A glycine, the one amino acid without a side chain, lies at the heart of this site on L-dopachrome isomerase from Marasmiineae. The starting nanobody hydrogen-bonds to its backbone, and also reaches a greasy helix and the target's tail.

Target: MPIIELTTNVKAPDAKAFTTALSQKSAEILGMTKYVTVTYKYDESMIFGGTYDPAFTMNVLTVLGIPTEKNAGFSQGFFEFFEKELGVPNDRGYIVFNDPGADRLGYKGTTFNIILASMPSRD

Starting nanobody: EVQLVESGGGLVQPGGSLRLSCVGSGRINNIVFMGWYRQAPGQEPEFLARIRWDGSTTYADSVKGRFTISRDLAKSTVYLQMDYLKPEDTAVYYCNARLFDEPPEAWGQGTQVTVSS

Every structure and binding effect here comes from a prediction model, not a laboratory test. Numbering runs sequentially along each chain, without any antibody scheme. All changes are in the binder, and each mutant is built on and compared with the template, the best design so far.

## Mutant 1

Problem: Would you expect Asn29→Asp with Phe100→Ile to destabilise the complex?

Solution: Yes, it is predicted to be far less stable, with no reliable pose. In the template, Asn29 in the CDR1 loop hydrogen-bonds to target Leu30, Gly31 and Lys70, while Phe100 in CDR3 rests against target Phe112, Leu116 and Met119. Aspartate lacks asparagine's side-chain hydrogen-bond donor and isoleucine lacks the ring, so either could be responsible.

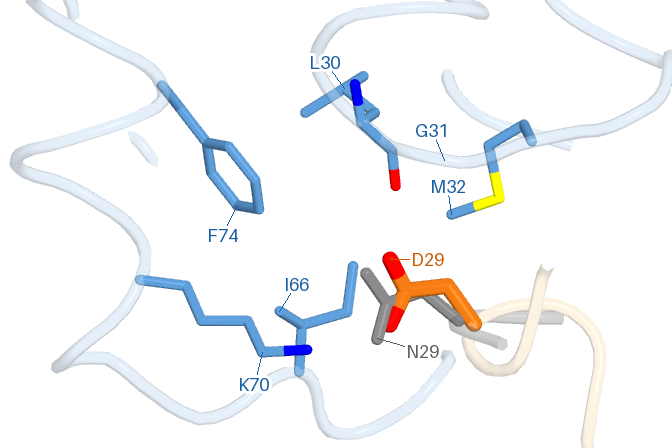
Asn29→Asp near target Leu30, Gly31 and Lys70, with the old side chain gray, the new one orange and target residues blue. Throughout, dashed lines are the polar contacts of just the one model drawn; only those that persist from model to model count as bonds in the text.

## Mutant 2

Problem: Might Ile28→Met with Arg98→Phe make this a weaker binder?

Solution: Yes, predicted binding is weaker. Met28 loses isoleucine's backbone hydrogen bond to target Gly31, whereas Phe98 lies against target Met119 just as arginine does. The lost bond is the more visible suspect.

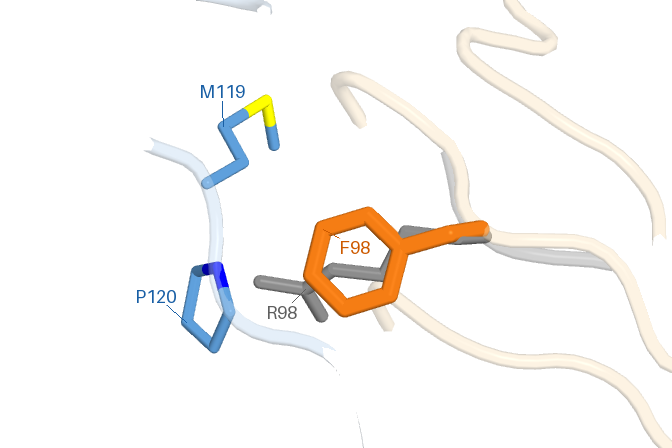
Arg98→Phe beside target Met119 and Pro120.

## Mutant 3

Problem: Does Asn30→Gly with Thr58→Lys help or hurt?

Solution: It helps in the prediction, and becomes the template. Gly30 gives up most of asparagine's contact with target Met32, but may let CDR1 bend more easily. In CDR2, where threonine has no lasting contact, Lys58 forms a salt bridge with the target's terminal Asp123. Either change could supply the gain.

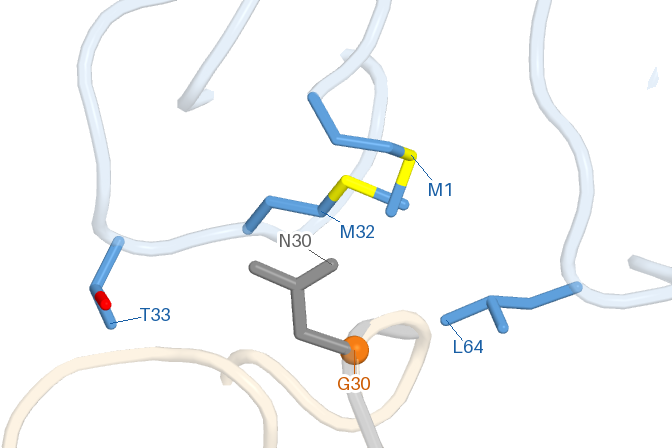
Asn30→Gly near target Met32, Thr33 and Leu64.

## Mutant 4

Problem: Does Asp101→Tyr favour binding or disfavour it?

Solution: Neither, the model suggests, so the template stays. Aspartate's hydrogen bonds to target Thr33 and Lys34 give way to one with the backbone of target Met1, plus packing against Met1 and Lys34. The trade seems even.

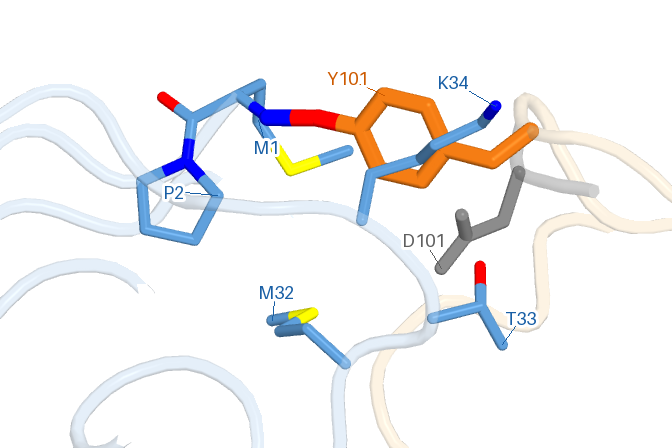
Asp101→Tyr near target Met1, Thr33 and Lys34.

## Mutant 5

Problem: Would you expect Asn29→Asp with Phe100→Leu to destabilise the complex?

Solution: Yes, predicted stability falls sharply, and the pose is again uncertain. Leucine is no rescue for the ring that covers target Phe112, Ile115, Leu116 and Met119. Since Asp29 is present again, the two effects remain entangled.

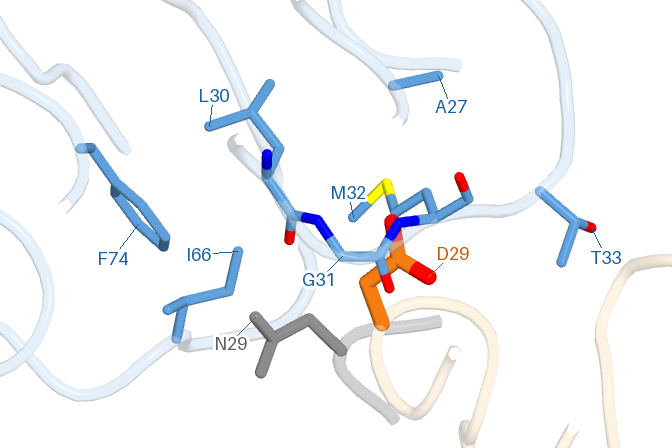
Asn29→Asp laid onto the template's pose, near target Leu30, Gly31 and Ile66.

## Mutant 6

Problem: Might Ile28→Thr with Leu99→Thr weaken the binder?

Solution: No, it is predicted to bind more strongly, and is the new template. Thr28 keeps the backbone bond to target Gly31, and position 99 still only grazes target Met119. A few contacts elsewhere even disappear, so contacts do not explain the gain.

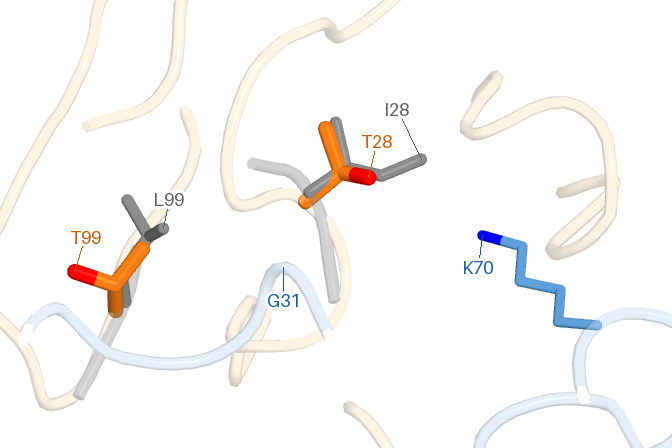
Ile28→Thr and Leu99→Thr, with target Gly31 and Lys70.

## Mutant 7

Problem: Does Arg27→Ala with Thr99→His help or hurt?

Solution: It hurts predicted binding badly. Arginine's long side chain lies along the target loop from Gly31 to Lys34, while alanine reaches only Met32 and Thr33. His99 now meets target Thr33 and binder Asp101 stops packing there, perhaps crowded out.

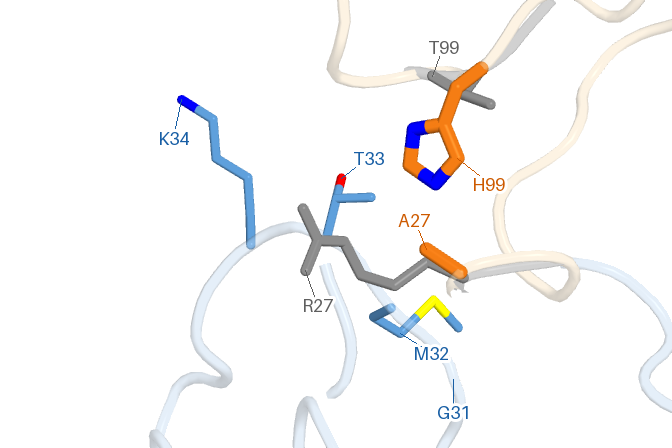
Arg27→Ala and Thr99→His beside the target loop from Gly31 to Lys34.

## Mutant 8

Problem: Does Met34→Ser favour binding or disfavour it?

Solution: The model favours it, and it is carried forward. Neither side chain makes lasting contact with the target. The smaller one may let CDR1 settle differently, but that is a guess.

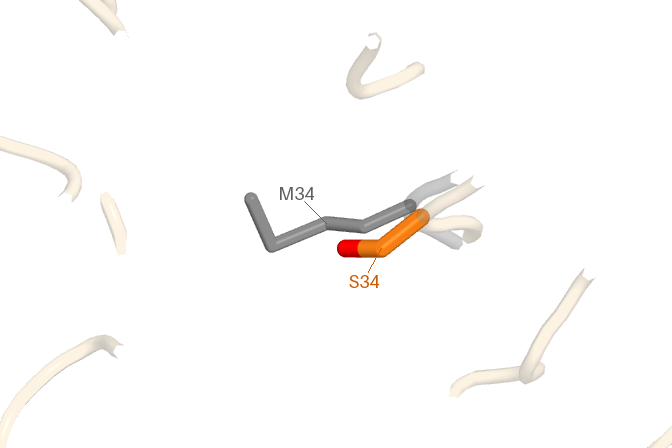
Met34→Ser, with no target residue close enough to draw.

## Mutant 9

Problem: Would you expect Ile31→Thr with Phe100→Asn to destabilise the complex?

Solution: Yes, the complex is predicted to be less stable. Position 31 only brushes target Leu64 either way. Phe100 packs against target Tyr107, Phe112 and Leu116, while Asn100 makes only glancing contacts, probably because a small polar amide suits this oily patch poorly.

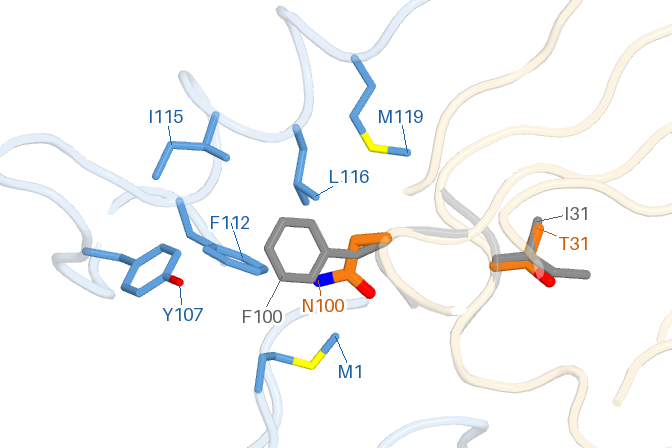
Phe100→Asn and Ile31→Thr, with target Tyr107, Phe112 and Leu116.

## Mutant 10

Problem: Might Gly30→Tyr make this a weaker binder?

Solution: Yes, far weaker in the model. The ring adds packing against target Met32 and Thr33, but binder Thr28 loses its backbone bond to target Gly31 and binder Asn29 slips off Met32. Bulk here seems to push its neighbours out of place.

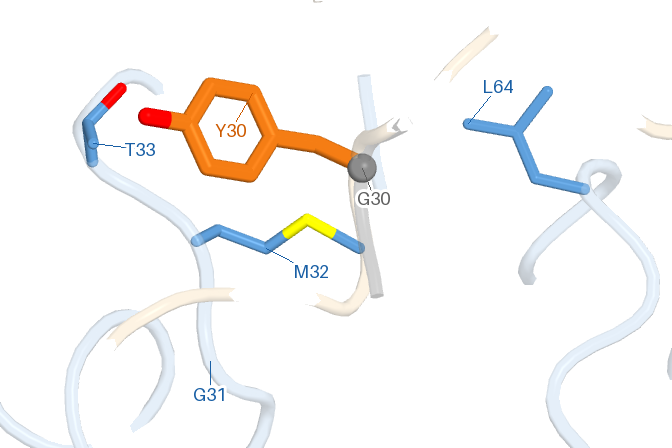
Gly30→Tyr beside target Gly31, Met32 and Thr33.

## Mutant 11

Problem: Does Thr28→Ile with Gly30→Asn help or hurt?

Solution: Restoring these starting residues hurts greatly in the prediction. Asn30 gains a hydrogen bond to target Thr33, but Ile28 loses the bond to target Gly31, and binder Asn29 and Leu73 lose theirs to target Lys70. Again, CDR1 appears to shift.

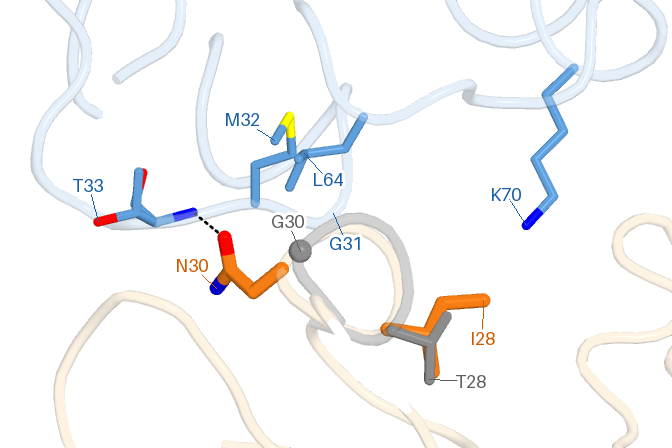
Gly30→Asn and Thr28→Ile near target Gly31, Thr33 and Lys70.

## Mutant 12

Problem: Does Gly26→Leu with Arg50→Ser favour binding or disfavour it?

Solution: It strongly disfavours predicted binding. Serine cannot replace Arg50's salt bridge to target Asp123, although binder Arg52 forms one instead. Leu26 loses glycine's faint contact with target Gly31 and may restrict the loop, so blame is unsettled.

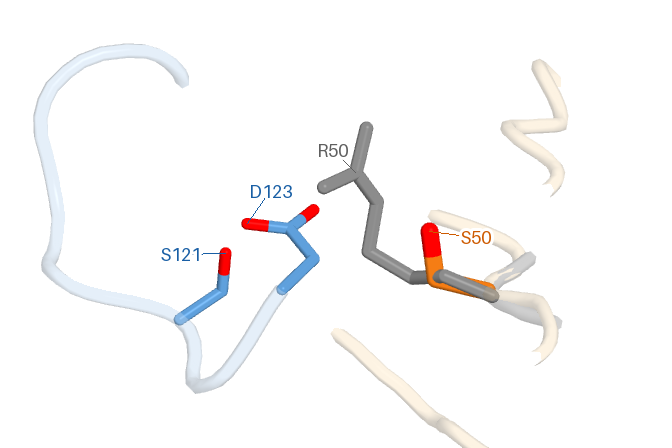
Arg50→Ser near target Ser121 and Asp123.

## Mutant 13

Problem: Would you expect Asn29→Tyr with Asp101→Tyr to destabilise the complex?

Solution: Yes, severely, according to the model, which finds no dependable pose. Tyr101 alone was neutral on an earlier template, so suspicion falls on Tyr29. Its ring is probably too large for asparagine's niche between target Met32, Ile66 and Lys70.

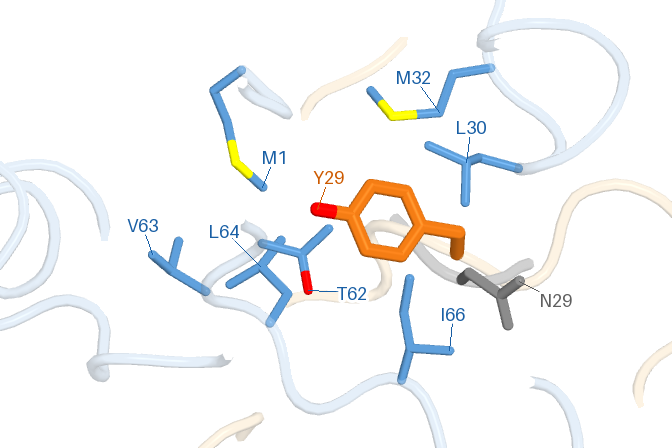
Asn29→Tyr near target Leu30, Met32 and Ile66.

## Mutant 14

Problem: Might Gly30→Leu with Phe100→Tyr weaken the binder?

Solution: Yes, predicted binding is much weaker. Tyr100 keeps target Phe112 and Leu116, swapping Tyr107 for Tyr35. Leu30 presses on target Met32, and binder Thr28 and Asn29 both lose their backbone bonds to target Gly31. That echoes Tyr30, though the new hydroxyl at 100 may also contribute.

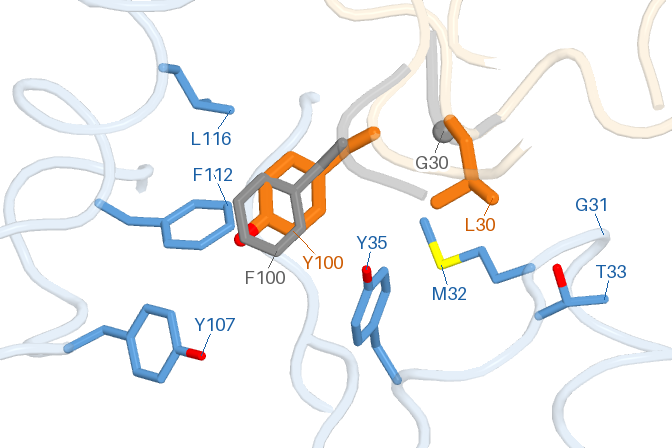
Phe100→Tyr and Gly30→Leu, with target Met32, Tyr35, Phe112 and Leu116.

## Mutant 15

Problem: Does Gly26→Ala with Asp101→Asn help or hurt?

Solution: The model says it hurts a great deal. Asn101 loses aspartate's hydrogen bond to the backbone of target Lys34 and most of its packing, and Ala26 loses touch with target Gly31. Since position 101 earlier accepted uncharged tyrosine, losing the glycine may matter more.

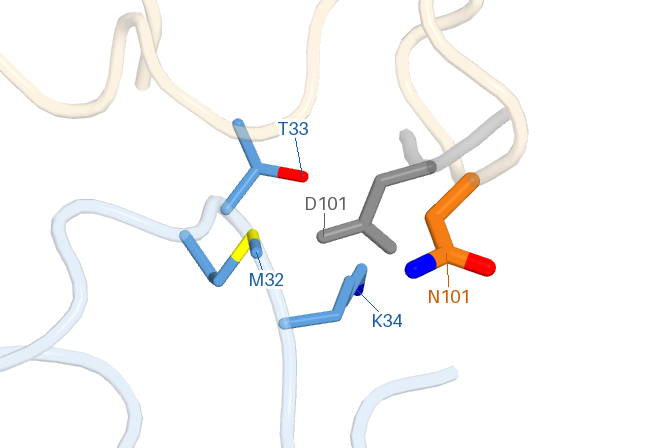
Asp101→Asn beside target Thr33 and Lys34.

## Mutant 16

Problem: Does Asn29→Lys with Asp101→Leu favour binding or disfavour it?

Solution: It heavily disfavours predicted binding, leaving no trustworthy pose. Lysine would put a long, positive side chain near target Lys70, where asparagine fits neatly. Leucine also cannot offer aspartate's polar group to target Lys34.

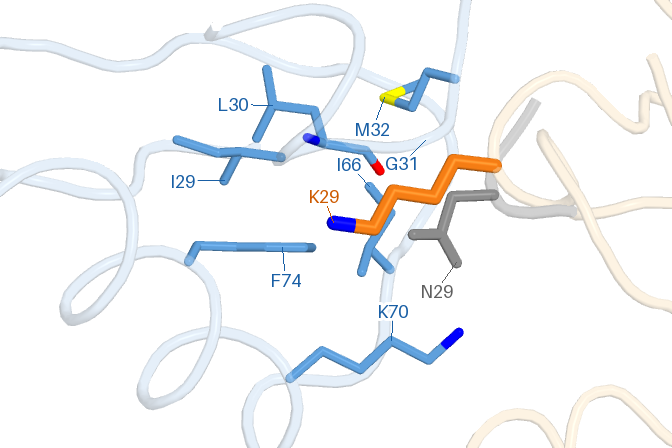
Asn29→Lys laid onto the template's pose, near target Gly31, Ile66 and Lys70.

## Mutant 17

Problem: Would you expect Arg98→Leu to destabilise the complex?

Solution: No, predicted stability stays about the same, and the template is kept. A hydrogen bond to the backbone of target Pro120 is exchanged for packing on target Met119, and binder Phe100 gains target Ile115. Greasy contact seems to compensate for polar.

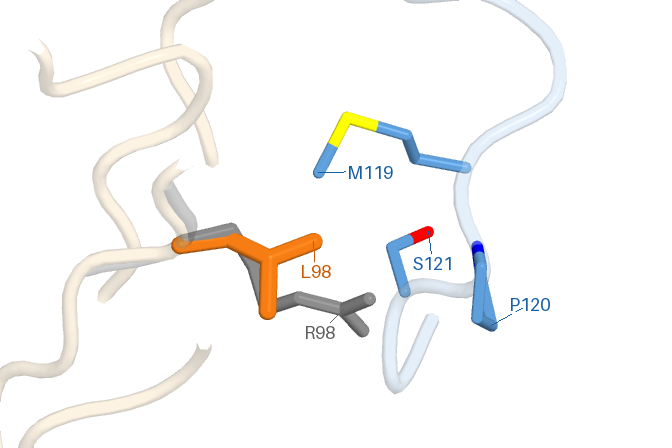
Arg98→Leu beside target Met119 and Pro120.

## Mutant 18

Problem: Might Gly30→Asn with Lys58→Thr make this a weaker binder?

Solution: Yes, weaker in the prediction. Thr58 gives up the salt bridge to target Asp123, and as Asn30 settles against target Met32, binder Thr28 loses its bond to target Gly31. This mirrors mutant 3, still without separating the two changes.

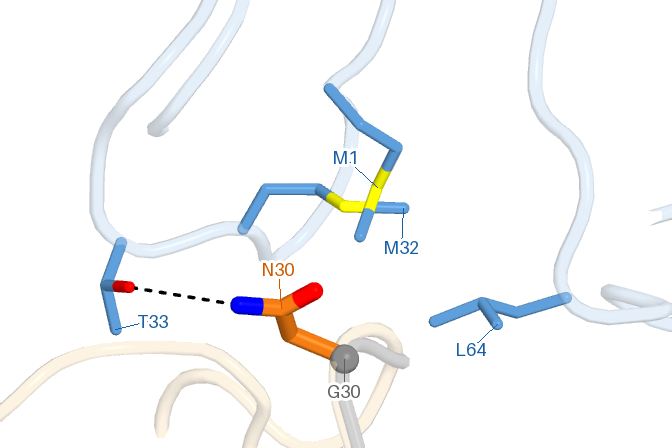
Gly30→Asn near target Met32, Thr33 and Leu64.

## What this target wants

The best design is mutant 8, which carries Ile28→Thr, Asn30→Gly, Met34→Ser, Thr58→Lys and Leu99→Thr. It is predicted to bind far better than the start, with a confidently modelled interface.

Final nanobody: EVQLVESGGGLVQPGGSLRLSCVGSGRTNGIVFSGWYRQAPGQEPEFLARIRWDGSTKYADSVKGRFTISRDLAKSTVYLQMDYLKPEDTAVYYCNARTFDEPPEAWGQGTQVTVSS

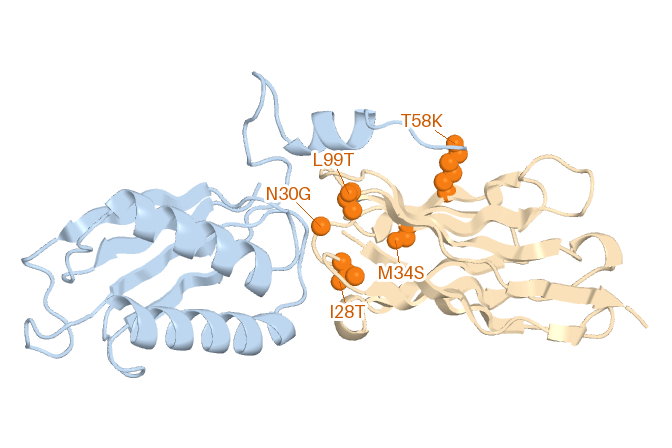
The final complex, with the target pale blue, the binder pale orange and side chains that differ from the start as orange spheres.

Above all, the predictions favour a CDR1 that hugs the backbone of target Gly31. That means long Arg27, Thr28, the compact amide of Asn29 and no side chain at 30. Every mutant replacing Asn29 loses a reliable pose, and every one replacing Gly26 fares much worse, though neither is changed alone.

On the target's greasy helix around Phe112 and Leu116, the predictions favour Phe100, alongside binder Val32 and Trp53, which are untested. At target Asp123 they favour positive side chains, Arg50 and Lys58. Small polar residues suit binder positions 34 and 99, for reasons the contacts leave open, while 98 tolerates leucine and 101 tyrosine.

The models argue against bulk at 30, charge or a ring at 29, a small polar residue at 100, and stripping positive charge from opposite the target's tail. Extra contacts seem worth little if they pull CDR1 away from target Gly31.